Student: The target is a gammaproteobacterial MSMEG_0570 family nitrogen starvation response protein, or possibly one domain of it: MPALNFKVRWPDGSIDVCYSPSTVLHEYLKETQCYSVSEFLTRARSALNEASARVERKYGYQCSSAMDQLGRINMKAAKFNQDDDGRVEIISITP

The starting design is an 87-residue minibinder: NFERRLERRLEDWVDDVRRRHRDLPDEDLDELREFLTHEFAHQFRKDIRKLDDDDYRSYRRIFNRLMDEIERTFYNAVRQLRRNKND

Folding the sequences together gives this model.
Amino acid sequence: MPALNFKVRWPDGSIDVCYSPSTVLHEYLKETQCYSVSEFLTRARSALNEASARVERKYGYQCSSAMDQLGRINMKAAKFNQDDDGRVEIISITP
Amino acid sequence: NFERRLERRLEDWVDDVRRRHRDLPDEDLDELREFLTHEFAHQFRKDIRKLDDDDYRSYRRIFNRLMDEIERTFYNAVRQLRRNKND
């Protein structure tokens, strides 16, 4: 289960490169698709939690990189008003 | 003392791999090496953000040496496991 990076564009135009420890990310997010901020959060949380769980089941180690990545995503998303129709675009998902 | 804490953490990870993952196929050991290398580098970058910029060259040398040590130690552990299985 190789690691992936996913590049996202936030509603203010800023770009972040995010880390996932597993290809399971593809089950939750699709390249070029746009999501509301809250839907992106829901999908990213599920993806990173599952990715970390797969590493832990296979090797017995927690993935701090995945949990810190989720924390950064939460902090960034909190900057956007839920009343706005802002969108998060998945620019790319790469190995 | 910072370098010694990092060396001890590395030693603990290598010892743990030897104890828990003796029987992994070579492909899984390589995947695990990449994962643990990434996690160690992540923790190191977090730790150095708390430190003074004046010591950056010293920390860069320590980081490079420890990453080389991870690679050598993982390679030697794999070779040792192969020899024991062939006996």

How does it sit?

Tutor: All structures and binding effects here are computed, not measured in a laboratory. The binder's second helix makes most of the contact. Its L32, F35 and L36 cover a patch formed by target V55, Y59, Y61 and C63, while its E39 hydrogen-bonds to target S64 and S65. Binder D28 and E31 form salt bridges with target K58, and binder H42 and K46 engage target D68.

Student: What happens with D16F, D28A and E39Y?

Tutor: That variant is expected to reduce affinity. Binder D16 loses its hydrogen bond to target Y61, and D28 its salt bridge to K58. The new tyrosine keeps the bonds to the backbone of target S64 and S65, but not to their side chains. The pose also changes, so no single loss can be blamed.

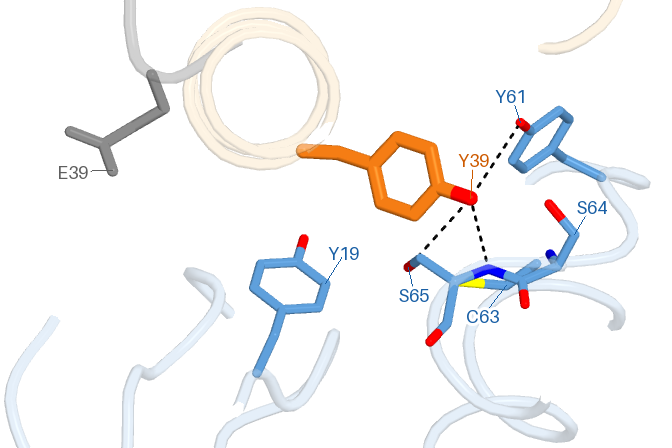
E39Y near target Y19, Y61 and C63 to S65, with the old binder laid onto the new pose, the old side chain gray, the new orange and target residues blue. These views use one predicted model apiece and draw its polar contacts as dashes; the text counts only contacts that most of the models share.

Student: And L32Q, F35G and E39Y?

Tutor: A large reduction in affinity is expected, and no reliable pose emerges. Glutamine is polar where leucine lay against target Y59 and Y61, and glycine removes the ring covering V55, Y61 and C63. This probably strips the patch of its hydrophobic partners.

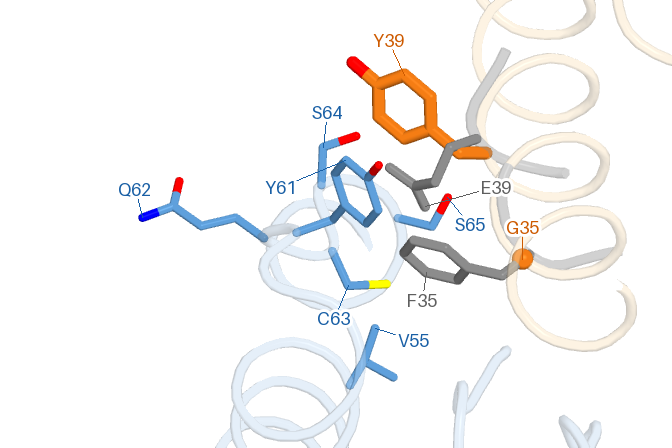
E39Y and F35G laid onto the parent's pose, near target V55 and Y61 to S65.

Student: What about D28L with L32E?

Tutor: The pair is expected to reduce affinity sharply, leaving the placement uncertain. Leucine cannot keep the salt bridge to target K58, and glutamate brings a charge to the aromatic surface of Y59 and Y61, where burying it would likely be costly.

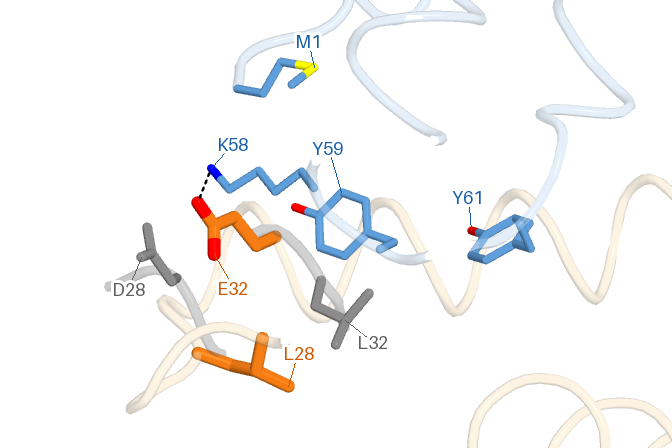
L32E and D28L beside target M1, K58, Y59 and Y61.

Student: How do H38W and E39R fare?

Tutor: They are expected to reduce affinity greatly, with no dependable pose. Binder H38 touches target Y19 and bonds to S65, and tryptophan may be too bulky there. Arginine, a hydrogen-bond donor, cannot imitate a glutamate accepting bonds from the backbone of target S64 and S65.

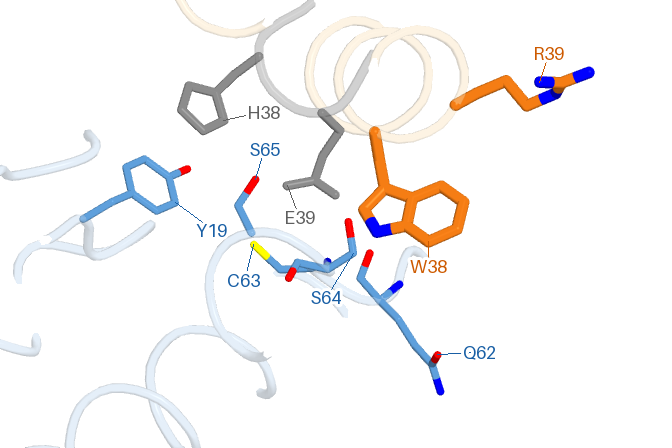
E39R and H38W laid onto the parent's pose, near target Y19 and Q62 to S65.

Student: Suppose we take L32Q, F35L and E39K.

Tutor: Expect affinity to fall steeply; the binder finds no convincing position. Leucine keeps position 35 hydrophobic, but the accompanying substitutions put a polar group by target Y59 and reverse the charge facing the serines. Any of them could contribute.

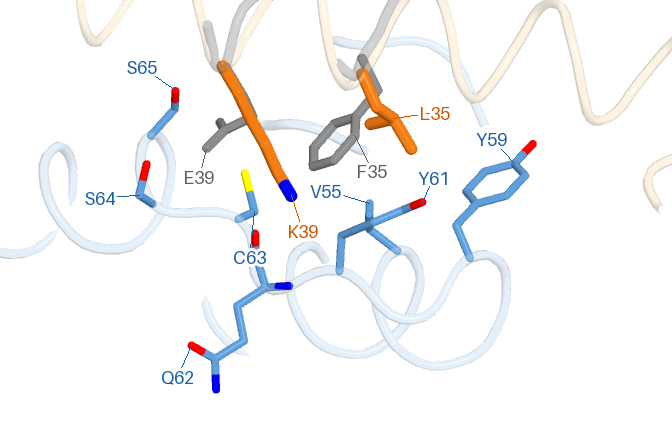
E39K and F35L laid onto the parent's pose, near target V55, Y59 and Y61 to S65.

Student: What do D12R and F44H do?

Tutor: They are expected to enhance affinity, and this variant becomes the parent. Neither position holds a steady target contact before or after, but the pose shifts. Binder F35 gains target Y59, and E39 settles against Y61 and S64, while binder D16 leaves Y61 and H21 loses its bond to Y59. The benefit seems indirect, and the contacts don't reveal its source.

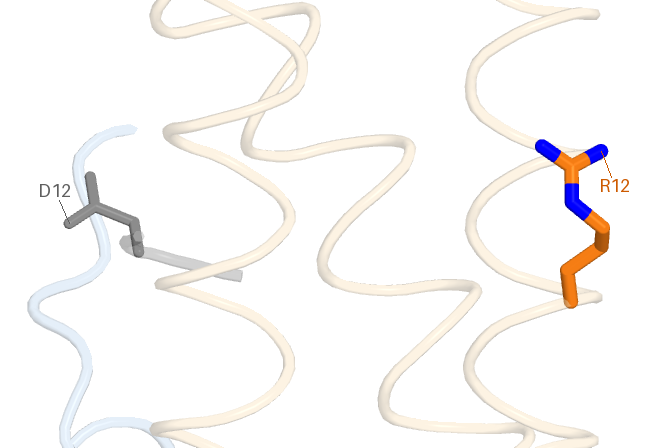
D12R with the old binder laid onto the new pose, and no target residue close enough to draw.

Student: From that parent, L32Y, H42Y and N84Y?

Tutor: Affinity is expected to drop substantially. The tyrosines at 32 and 42 preserve contact with target Y59 and D68, respectively. In the binder's third helix, however, N84 hydrogen-bonds to the backbone of target R57 and K58, whereas tyrosine only rests against K58. That loss may matter, though it hardly explains so large a drop.

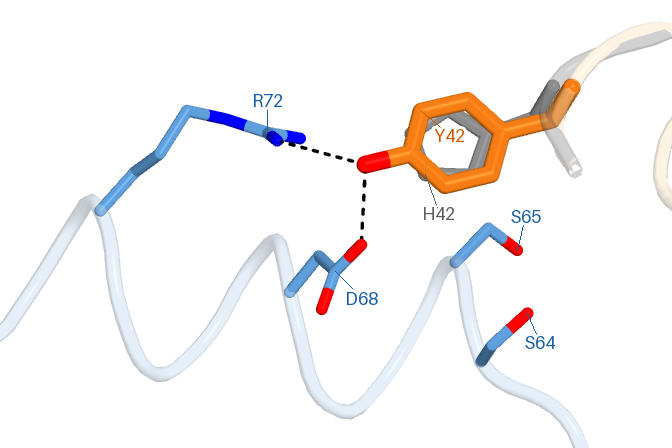
H42Y beside target S64, S65, D68 and R72.

Student: And H38E with Q80F?

Tutor: Together they are expected to reduce affinity markedly. Position 38 still touches target Y19, and phenylalanine extends position 80's contact from Y59 to K58 and G60. Yet binder E39 loses its close fit against S64, and N84 its bond to K58. A broader local contact may come at its neighbors' expense.

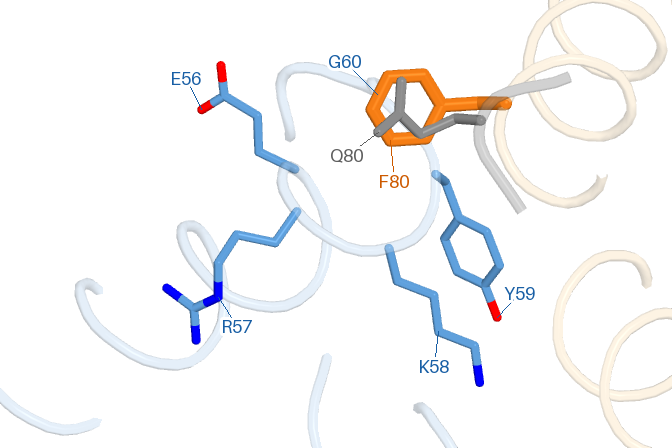
Q80F beside target E56 to G60.

Student: What about E31L, L32M and K85R?

Tutor: These are expected to enhance affinity, so they are carried into the new parent. Position 31 trades its salt bridge to target K58 and backbone bond to M1 for nonpolar contact with M1 and P2. Methionine stays against Y59, and position 85 remains without a steady contact. Binder L36 and Q43 now meet target Y61, and H42 meets S64, although D28 and N84 lose their bonds to K58. Closer packing plausibly outweighs those polar losses, but the credit is shared.

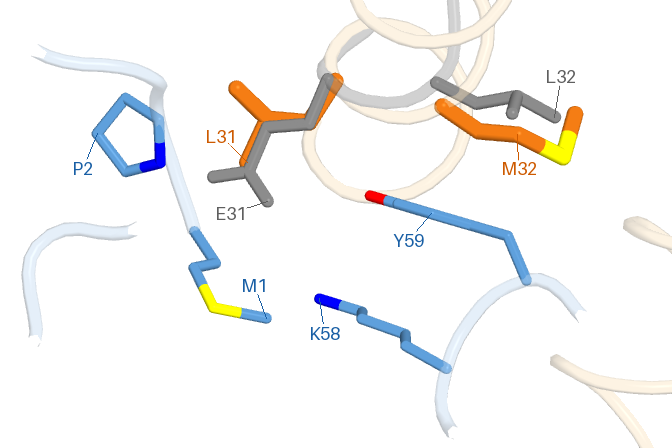
E31L and L32M beside target M1, P2, K58 and Y59.

Student: How about M32Q, H38Y and H44N?

Tutor: A major reduction in affinity is expected, with no trustworthy pose. Binder H44 only grazes target Y61, and tyrosine enlarges the side chain facing Y19. Glutamine again replaces a hydrophobic partner of target Y59, a recurring suspect, though never tested alone.

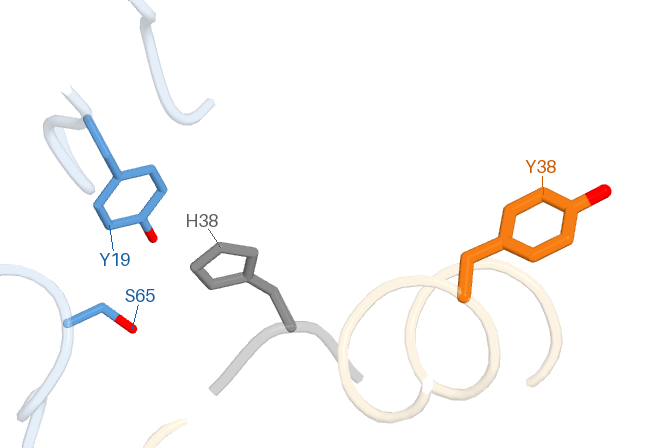
H38Y laid onto the parent's pose, near target Y19 and S65.

Student: What comes of N76R, Q80R and L81I?

Tutor: The variant is expected to reduce affinity considerably. Position 76 stays marginal, and arginine 80 keeps the bond to target R57's backbone, but positions 80 and 81 both lose K58. Binder L36 and Q43 also lose packing against Y61, and H42 against S64. Added positive charge near target R57 and K58 may be unwelcome.

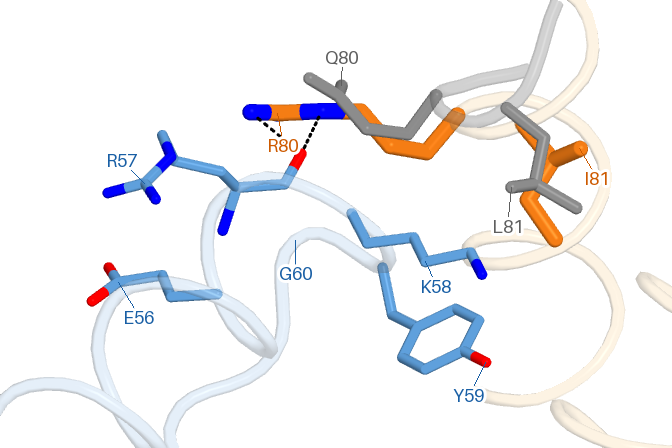
Q80R and L81I beside target E56 to G60.

Student: And F35Y with L81I?

Tutor: This is expected to reduce affinity strongly. The tyrosine hydrogen-bonds to the backbone of target P21 but gives up Y61 and C63, and isoleucine again misses K58. The new bond may not repay the lost packing.

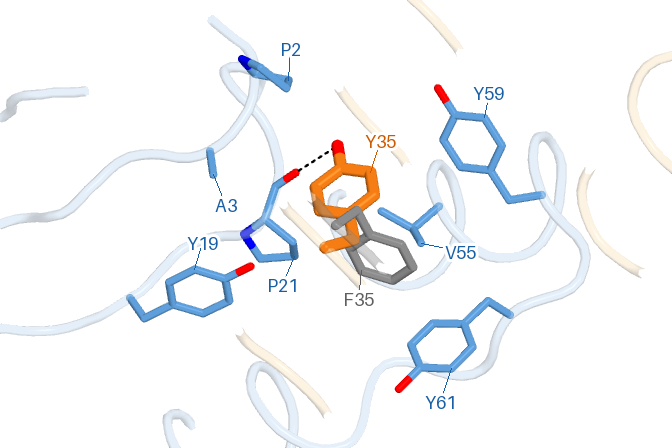
F35Y among target P2, A3, Y19, P21, V55, Y59 and Y61.

Student: What of F40Y and A77Y?

Tutor: Expected affinity falls a long way, and the pose becomes unreliable. Binder F40 merely brushes target Y61, but A77 sits against Y59, where there may be no room for a large ring.

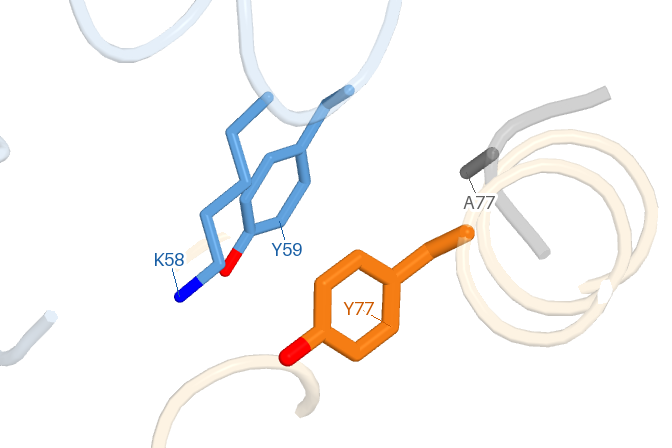
A77Y beside target K58 and Y59.

Student: How does F35M with F40N do?

Tutor: It is expected to reduce affinity heavily. Methionine keeps target V55, Y59 and Y61 but exchanges C63 for P21, and asparagine makes no lasting contact. Binder E39 loses a bond to S64, and H42 slips off both serines. Binder D28 regains its salt bridge to K58, apparently without compensating.

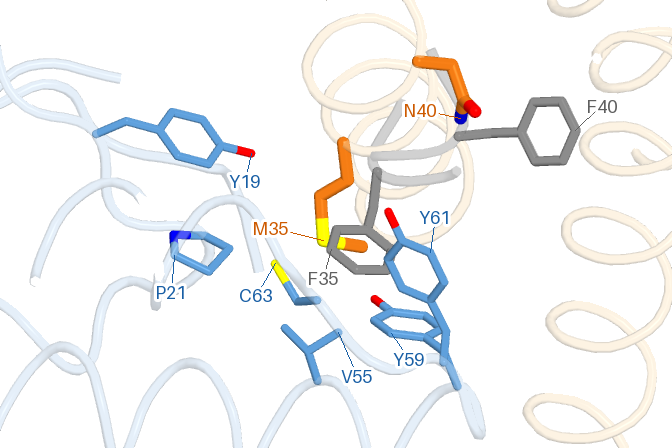
F35M and F40N near target Y19, P21, V55, Y59, Y61 and C63.

Student: And F35M with E39P?

Tutor: Here a severe reduction in affinity is expected, with no settled pose. The aromatic ring at 35 goes, while proline cannot make glutamate's bonds to target S64 and S65 and may kink the helix.

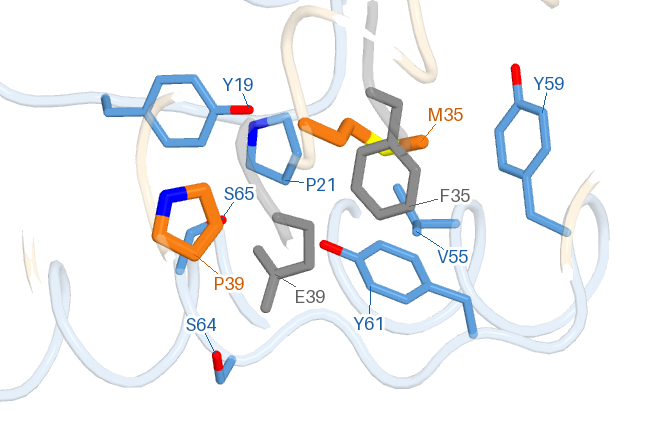
F35M and E39P near target Y19, P21, V55, Y59, Y61, S64 and S65.

Student: What about E39L, H42Q and T73M?

Tutor: These are expected to reduce affinity by a wide margin, and the binder cannot be placed reliably. Leucine offers the target serines no hydrogen bonds. The other substitutions alter the binder's partners for target D68 and Y61, so they may contribute too.

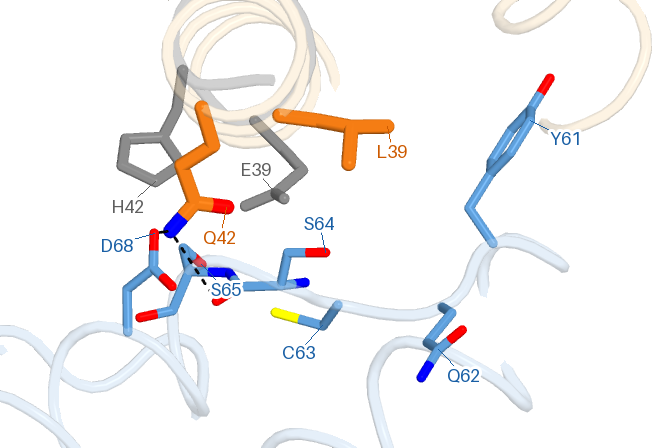
E39L and H42Q beside target Y61 to S65 and D68.

Student: And D28L with Q80R?

Tutor: Expect a large reduction in affinity, again without a credible pose. Binder D28 has no steady contact in this parent, while Q80 bonds to target R57's backbone and lies against K58 and Y59. Both substitutions make the binder more positive, perhaps unfavorably near those basic residues.

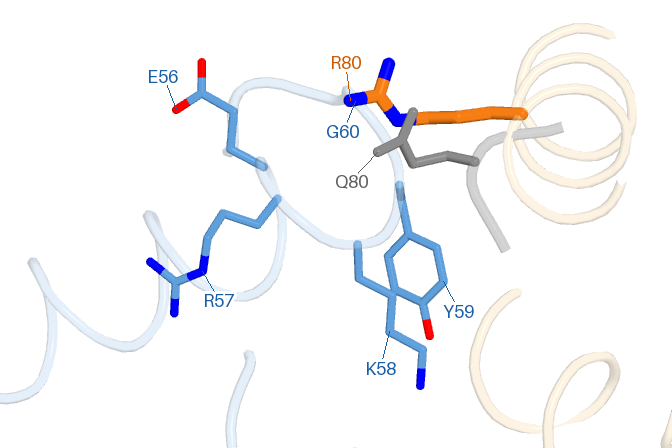
Q80R beside target E56 to G60.

Student: Which design is best overall?

Tutor: The one carrying D12R, E31L, L32M, F44H and K85R, which is expected to enhance affinity greatly over the start: NFERRLERRLERWVDDVRRRHRDLPDEDLDLMREFLTHEFAHQHRKDIRKLDDDDYRSYRRIFNRLMDEIERTFYNAVRQLRRNRND

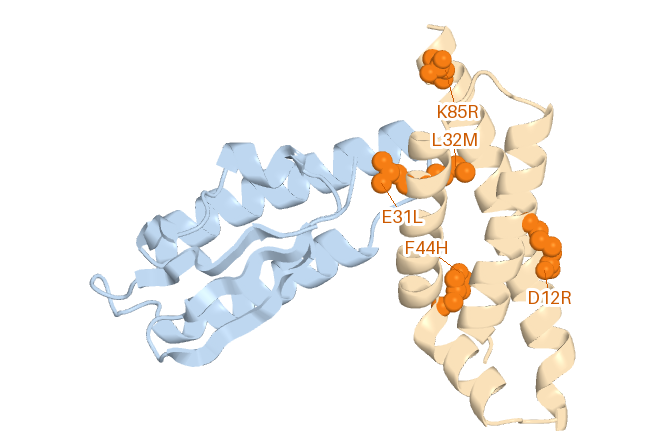
The final complex, with the target pale blue, the binder pale orange and side chains that differ from the start as orange spheres.

Student: So what does this target want?

Tutor: The predictions favor hydrophobic cover for target Y59 and Y61: phenylalanine at binder 35, methionine or leucine at 32, and leucine at 36, with leucine at 31 against target M1 and P2. They favor glutamate at 39 to bond with target S64 and S65, histidines at 38 and 42 facing Y19 and D68, and glutamine at 43 by Y61. On the third helix, they favor T73 against target Y61, and a small A77 with Q80 and L81 around Y59. Salt bridges to target K58 appear dispensable.

They disfavor replacing binder F35 or E39, polar side chains at 32, and bulk or positive charge at 77 and 80, respectively. Since every variant combines substitutions, these preferences are inferences rather than isolated effects.